A methionine on one helix of the target, a DRTGG domain-containing protein from Bacillota, lies where two helices of an 80-residue minibinder meet its surface. Each variant below alters the working design, meaning the best binder sequence so far. All structures and outcomes are computed rather than measured, so read every effect on binding as a prediction.

Target sequence: MKIEEIAGILNAEILTDFSNEDTDIVYGFASDLMSDVLAYANNESLLVTGLNNMQVIRTAEMMDMSTVLFVRGKRPGKDLLDLASENSVTVLATNYTMFKTCGLLVLNGMKGIESNE

Starting binder: PSAKERREHKQALKELAKRLFKRAHKEYEKKHGDGAETGRRLDGLHGQLLDLFDEAVENFVSVAEAEKRMLKLISDFMNQ

The predicted pose of the binder on its target:
Amino acid sequence: MKIEEIAGILNAEILTDFSNEDTDIVYGFASDLMSDVLAYANNESLLVTGLNNMQVIRTAEMMDMSTVLFVRGKRPGKDLLDLASENSVTVLATNYTMFKTCGLLVLNGMKGIESNE
Amino acid sequence: PSAKERREHKQALKELAKRLFKRAHKEYEKKHGDGAETGRRLDGLHGQLLDLFDEAVENFVSVAEAEKRMLKLISDFMNQ
């Protein structure tokens, strides 16, 4: 899925300039626990989270994840968005809850990551 | 150091941190289970590891020295 497609499906706002508009995001990983993201996610995954915290961007940058999506209307502050832009991380936000967000993404072809890796 | 050298150094630190954290995460869950307390403890380790990573990038700390510091952090965590 492209970032613009994800935004359309989720009625999401794109909160940063994005330089990876042609990037095709195949996987999603949803968690509010950043230690699980570091342990199990990969760089091809959309990070879906309700955790409005700088650690989300720091974790995404370490994992080389290009895109973060905040759920439940969480709106990150300027410092988070500046850090995201500095590290070329695209940030989206939707008012949908985590379950609805993940459901819509899967219905539109996004894949999950196997937990045994 | 050049922009290229800083970029390569940062990438090496990322791979180091990810490898060490994955090992620690797996070992800790094996010993203590995967309940809420384990998740909270591992999230604490995660934050401390990110702080060491940022410090090492900022100060151009060698990968070998960064590994020593990260291993000590993990060892201290595992013994508490």
């Amino acid at each position: 899925m492209k970032i613009e497609e994800i935004a359309g499906i989720l009625n999401a706002e794109i909160l940063t300039d994005f330089s990876n508009e042609d990037t095709d995001i195949v996987y999603g990983f949803a968690s509010d626990l950043m230690s699980d993201v570091l342990a199990y996610a990969n760089n091809e995954s959309l990070l879906v989270t309700g955790l409005n915290n700088m650690q989300v961007i720091r974790t995404a940058e370490m994992m080389d994840m290009s895109t973060v999506l905040f759920v439940r209307g969480k709106r990150p502050g300027k410092d988070l968005l500046d850090l995201a832009s500095e590290n070329s991380v695209t940030v989206l936000a939707t008012n949908y809850t985590m379950f609805k967000t993940c459901g819509l993404l899967v219905l539109n072809g996004m894949k999950g990551i196997e937990s045994n890796e | 150091p050049s922009a290229k050298e800083r970029r390569e150094h940062k990438q090496a630190l990322k791979e180091l941190a990810k490898r060490l954290f994955k090992r620690a995460h797996k070992e800790y869950e094996k010993k203590h289970g995967d309940g809420a307390e384990t998740g909270r403890r591992l999230d604490g380790l995660h934050g401390q590891l990110l702080d060491l990573f940022d410090e090492a990038v900022e100060n151009f700390v060698s990968v070998a020295e960064a590994e020593k510091r990260m291993l000590k952090l993990i060892s201290d965590f595992m013994n508490q």

That methionine is M62, and binder residues K14, A17, L50 and F53 gather around it. Nearby, the target carries the acidic E61 and D64 and the basic R58. Its stretch from L33 to Y40 forms the other side of the site.

## K18R and A56L

What happens with K18R in binder helix 1 and A56L in helix 2?

Prediction: The variant is expected to be a stronger binder and becomes the working design. K18 only rested against target M63. R18 keeps that contact, hydrogen-bonds to the M62 backbone and forms a salt bridge with D64. Arginine's broad, charged tip plausibly suits this acidic edge. Position 56 has no steady target contact either way, though its contribution cannot be separated.

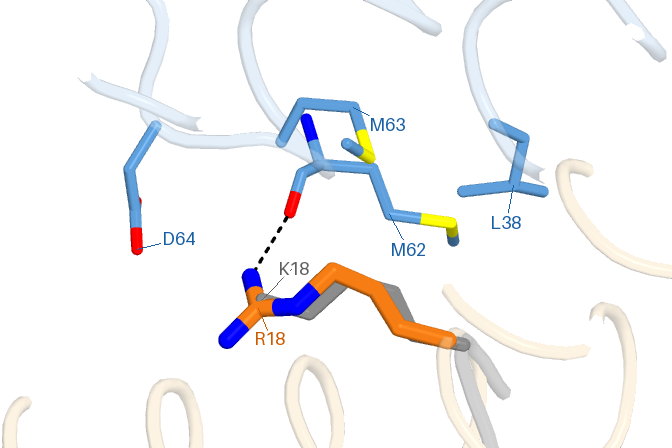
K18R beside target L38, M62, M63 and D64, with the old side chain gray, the new one orange and target residues blue. Throughout, dashed lines are the polar contacts of just the one model drawn; the description keeps to bonds found in a majority of the models.

## R18P and F21W

How does binder helix 1 respond to R18P with F21W?

Prediction: This pair ranks lower and is dropped. P18 touches target L38 and M63 but loses arginine's bonds to M62 and D64. W21 keeps phenylalanine's contacts with target S35 and L38, adding A39 and a hydrogen bond to the S35 backbone. The lost polar bonds and proline's tendency to disrupt helices may outweigh those additions.

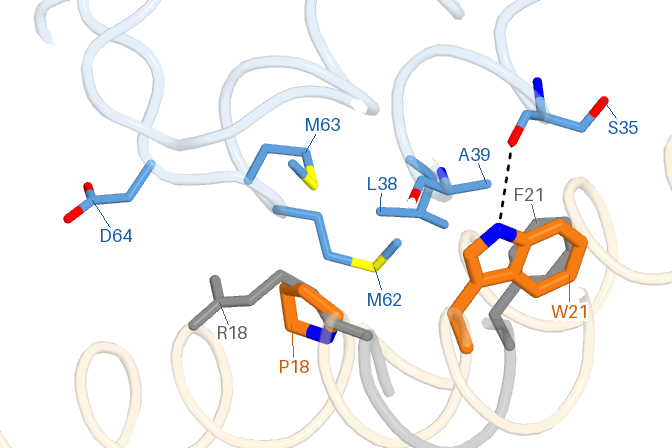
R18P and F21W with target S35, L38, A39, M62, M63 and D64.

## M78F

Does M78F, in binder helix 3, make a difference?

Prediction: The ranking is about the same, so M78 stays. Neither the flexible methionine nor the aromatic ring makes steady contact with the target.

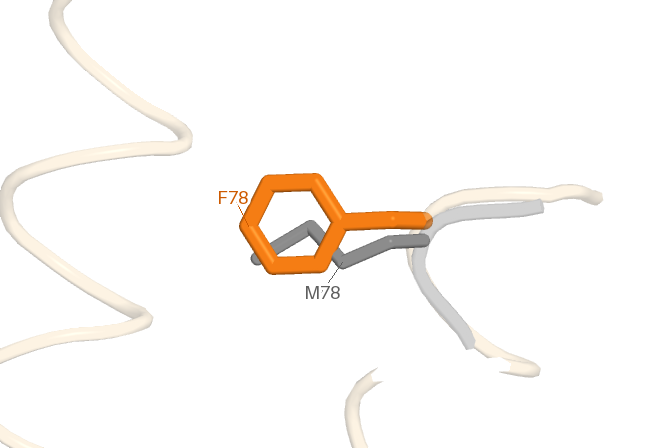
M78F, with no target residue close enough to draw.

## H46Y

What does H46Y do in binder helix 2?

Prediction: It scores about level with the working design and is not kept. Like histidine, tyrosine lies against target M34, S35 and L38 and hydrogen-bonds to T59. The larger ring adds packing with Q55 and T59, while binder L50 loses its contact with target M62, perhaps an even trade.

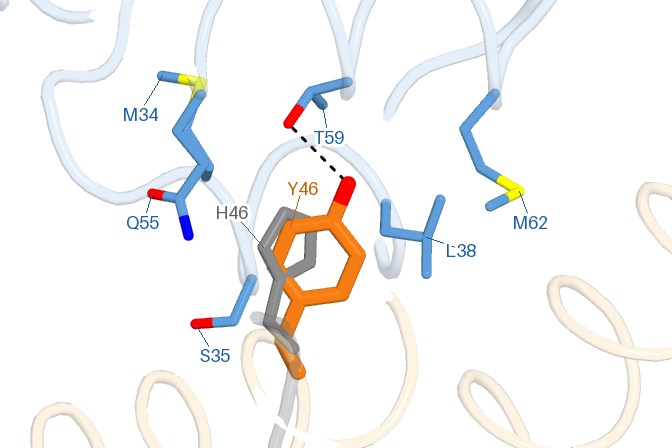
H46Y among target M34, S35, L38, Q55 and T59.

## K14H

What follows from K14H in binder helix 1?

Prediction: The variant is a far poorer predicted binder, and K14 stays. Lysine forms salt bridges with target E61 and D64 and hydrogen-bonds to the E61 backbone. Histidine, shorter and mostly uncharged, merely rests against M62 and M63. Binder Q11 and R18 also lose their bonds to target D64, suggesting that lysine supports a wider polar network.

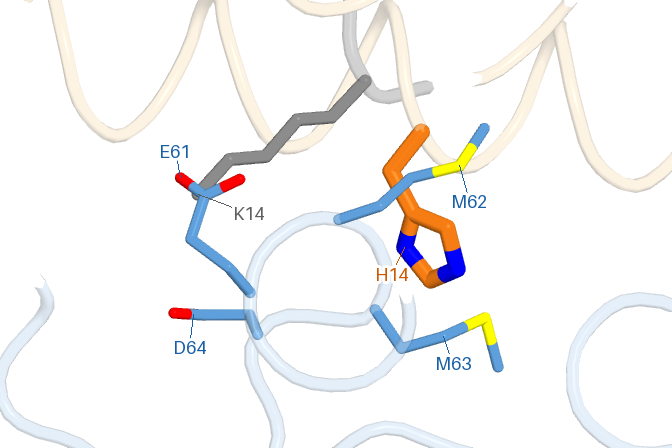
K14H near target E61, M62, M63 and D64.

## K14N

How does K14N, a small amide at the same binder position, fare?

Prediction: It scores far below the working design and is discarded. Asparagine hydrogen-bonds to the backbones of target E61 and M62 and touches D64, but forms no salt bridges. Binder Q11 and R18 again let go of target D64. Neutral hydrogen bonds apparently cannot replace lysine's charge and reach.

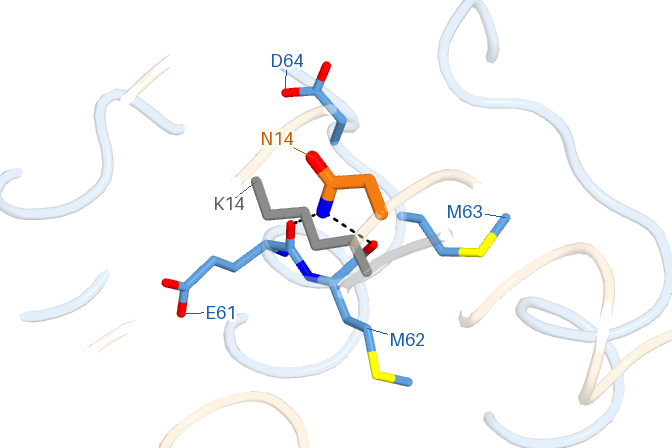
K14N beside target E61, M62, M63 and D64.

## H25R and E58K

What if the binder takes H25R in helix 1 and E58K in helix 2?

Prediction: The pair comes out behind, so neither is kept. R25 retains histidine's packing against target A39 and Y40, but hydrogen-bonds to Y40 instead of D36. Binder position 58 reverses charge without steadily touching the target. Losing the D36 bond may matter, although neither change is tested alone.

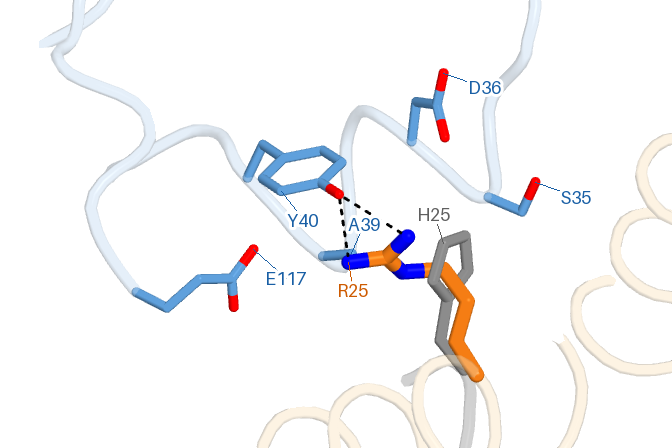
H25R with target S35, D36, A39, Y40 and E117.

## L42F

Where does L42F, in binder helix 2, place the design?

Prediction: It ranks higher, and F42 joins the working design. Both side chains only graze target S35, so direct contacts do not explain the gain. Elsewhere, binder K22 gains hydrogen bonds to the backbones of target A39 and A41. Target D36 loses its bond with binder H25, but also escapes the like charge of binder E29.

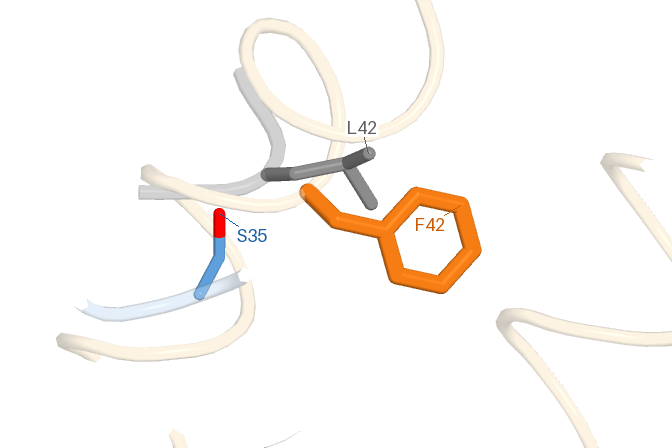
L42F next to target S35.

## F42L and D54A

What comes of combining F42L and D54A in binder helix 2?

Prediction: The variant is expected to be a weaker binder and is set aside. D54 forms a salt bridge with target R58, which the small, neutral alanine hardly reaches. That loss is a plausible cost, but restoring L42 also undoes the preceding gain, and binder K22 loses its new hydrogen bonds. The decline cannot be assigned to D54A alone.

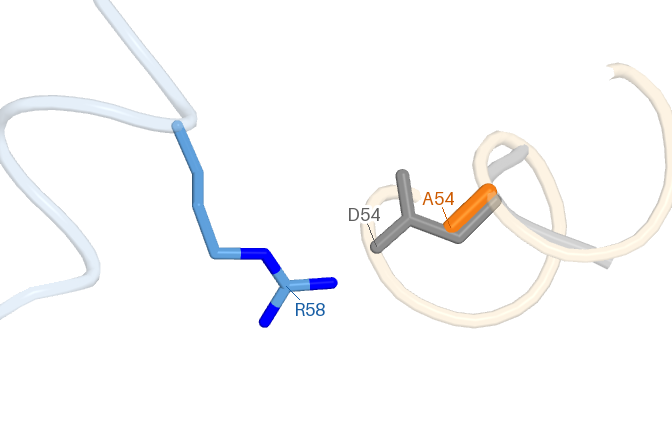
D54A beside target R58.

## E29R and H46L

How do E29R in binder helix 1 and H46L in helix 2 fare together?

Prediction: They score above the working design, and both carry forward. R29 keeps glutamate's hydrogen bond to target Y40 and also packs against that residue. L46 touches only target M34, giving up histidine's contacts with S35, L38 and T59. A positive charge may suit the surroundings of target D36 and E117, and leucine may avoid the cost of burying a polar ring. Either change could be responsible.

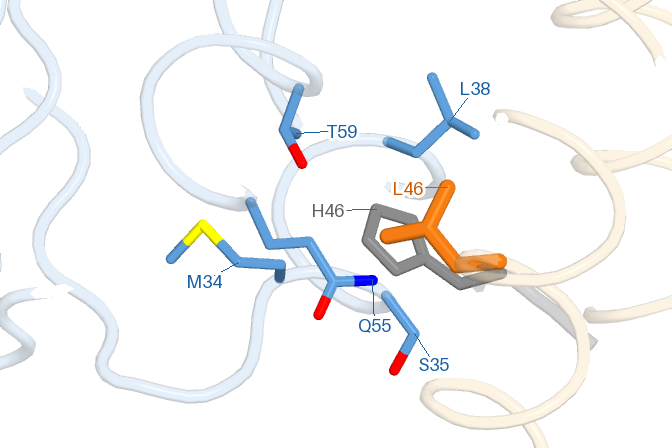
H46L among target M34, S35, L38, Q55 and T59.

## D34T

Does D34T, in a binder loop, shift the ranking?

Prediction: It comes out about even, and D34 remains. Aspartate just brushes target Y40, while threonine has no steady target contact, so this charge seems to matter little.

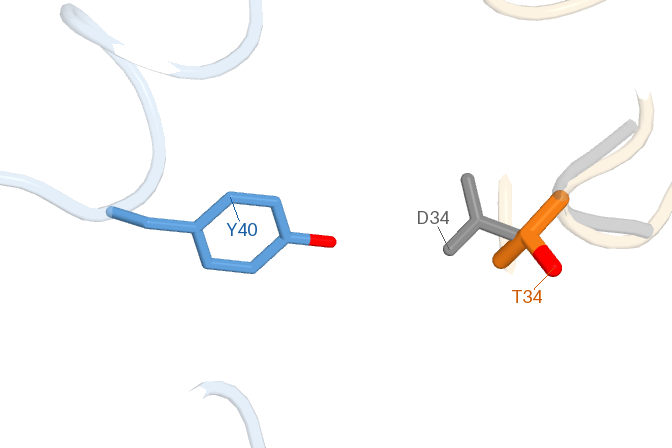
D34T near target Y40.

## H9N

What is the effect of H9N, early in binder helix 1?

Prediction: Expected binding is about unchanged, and H9 is retained. Neither polar side chain steadily engages the target.

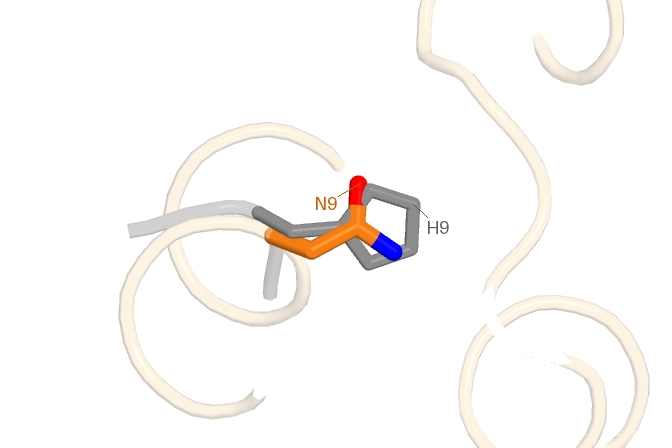
H9N, with no target residue near enough to show.

## K14F

How does K14F, placing an aromatic ring in binder helix 1, compare?

Prediction: It ranks far lower and is rejected. Phenylalanine preserves packing against target E61 and M62, but loses the E61 backbone hydrogen bond and the D64 salt bridge. Once more, binder Q11 and R18 lose their bonds to target D64. Histidine, asparagine and phenylalanine all lack lysine's long, positively charged arm, the likeliest reason for their shared result.

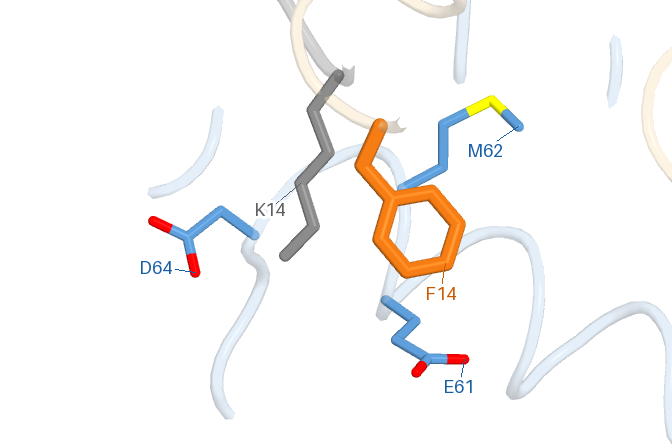
K14F against target E61, M62 and D64.

## E8A

What happens when E8A removes a negative charge from binder helix 1?

Prediction: The variant roughly ties with the working design, which keeps E8. Neither residue has a steady partner on the target. A salt bridge appears between binder R29 and target E117, without a clear effect on the ranking.

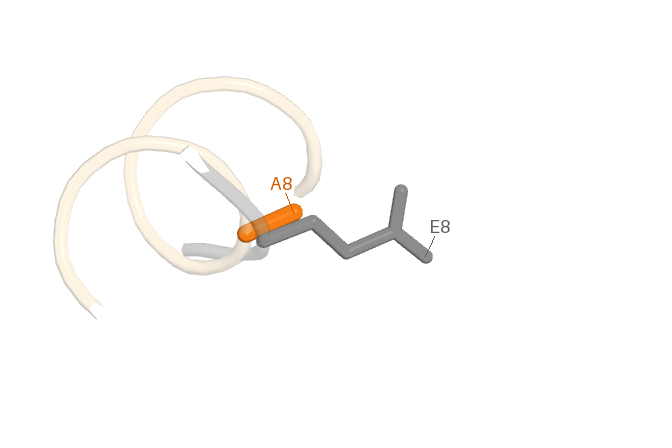
E8A, with no target residue within drawing range.

## F42L

What does F42L do by itself in binder helix 2?

Prediction: This variant is a better predicted binder and becomes the working design. Leucine, like phenylalanine, scarcely reaches target S35, while binder H25 gains contact with S35 and regains its hydrogen bond to target D36. The opposite change was favored before E29R and H46L arrived. The preference may therefore depend on the surrounding sequence, as the position's own contacts do not account for it.

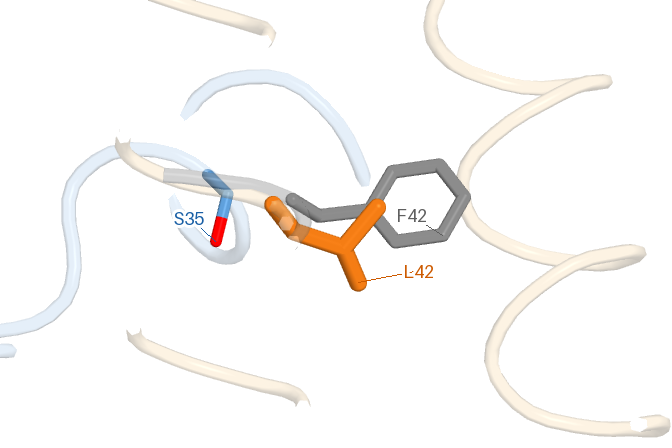
F42L next to target S35.

## Q11R and R29K

What results from Q11R with R29K, both in binder helix 1?

Prediction: The pair ranks about the same and is not adopted. Q11 hydrogen-bonds to target D64, whereas R11 finds no steady target partner. R29's salt bridge with target E117 gives way to one between K29 and target D36. The changes may each be minor, or they may offset one another.

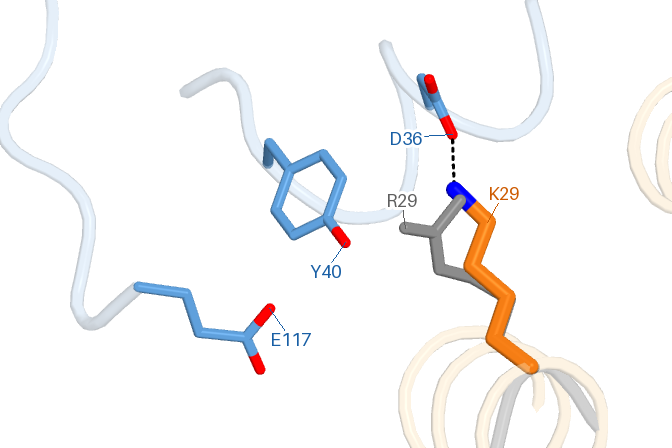
R29K with target D36, Y40 and E117.

## The design and its target

The best design overall is the variant made by F42L alone, which ranks far higher than the start. It carries K18R, E29R, H46L and A56L, with position 42 back at leucine.

Final binder: PSAKERREHKQALKELARRLFKRAHKEYRKKHGDGAETGRRLDGLLGQLLDLFDELVENFVSVAEAEKRMLKLISDFMNQ

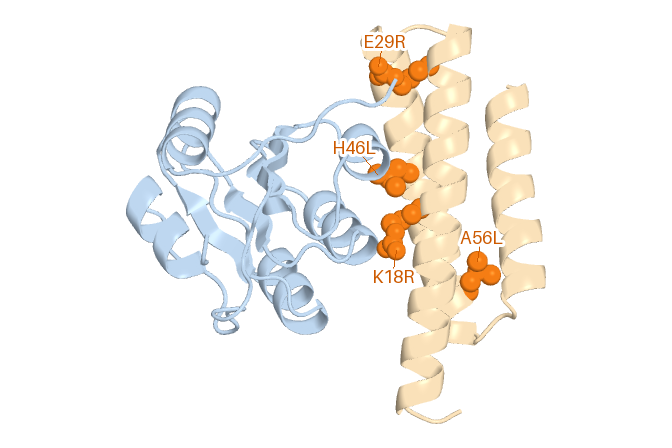
The final complex, with the target pale blue, the binder pale orange and side chains that differ from the start as orange spheres.

The predictions most clearly favor positive charge facing target E61 and D64. Lysine at binder position 14 pairs with both, supported at D64 by Q11 and by R18, which arrived in a favored pair. Alongside them, binder A17, L50 and F53 give target M62 a nonpolar cover and F21 lies against target S35 and L38, although none of these is tested alone.

Elsewhere, the favored binder offers acidic D51 and D54 to target R58, a hydrogen-bonding H25 to target D36, a positive residue at 29 to target E117 or D36, and a nonpolar L46 to target M34. Where these positions are varied, the support comes from paired changes and is less certain. Binder position 42 appears to depend on context, while the changes at 8, 9, 34 and 78 make little difference.

The predictions counsel caution over proline within helix 1 and over removing the D54 salt bridge. Above all, they disfavor replacing K14 with a side chain that lacks its charge and reach.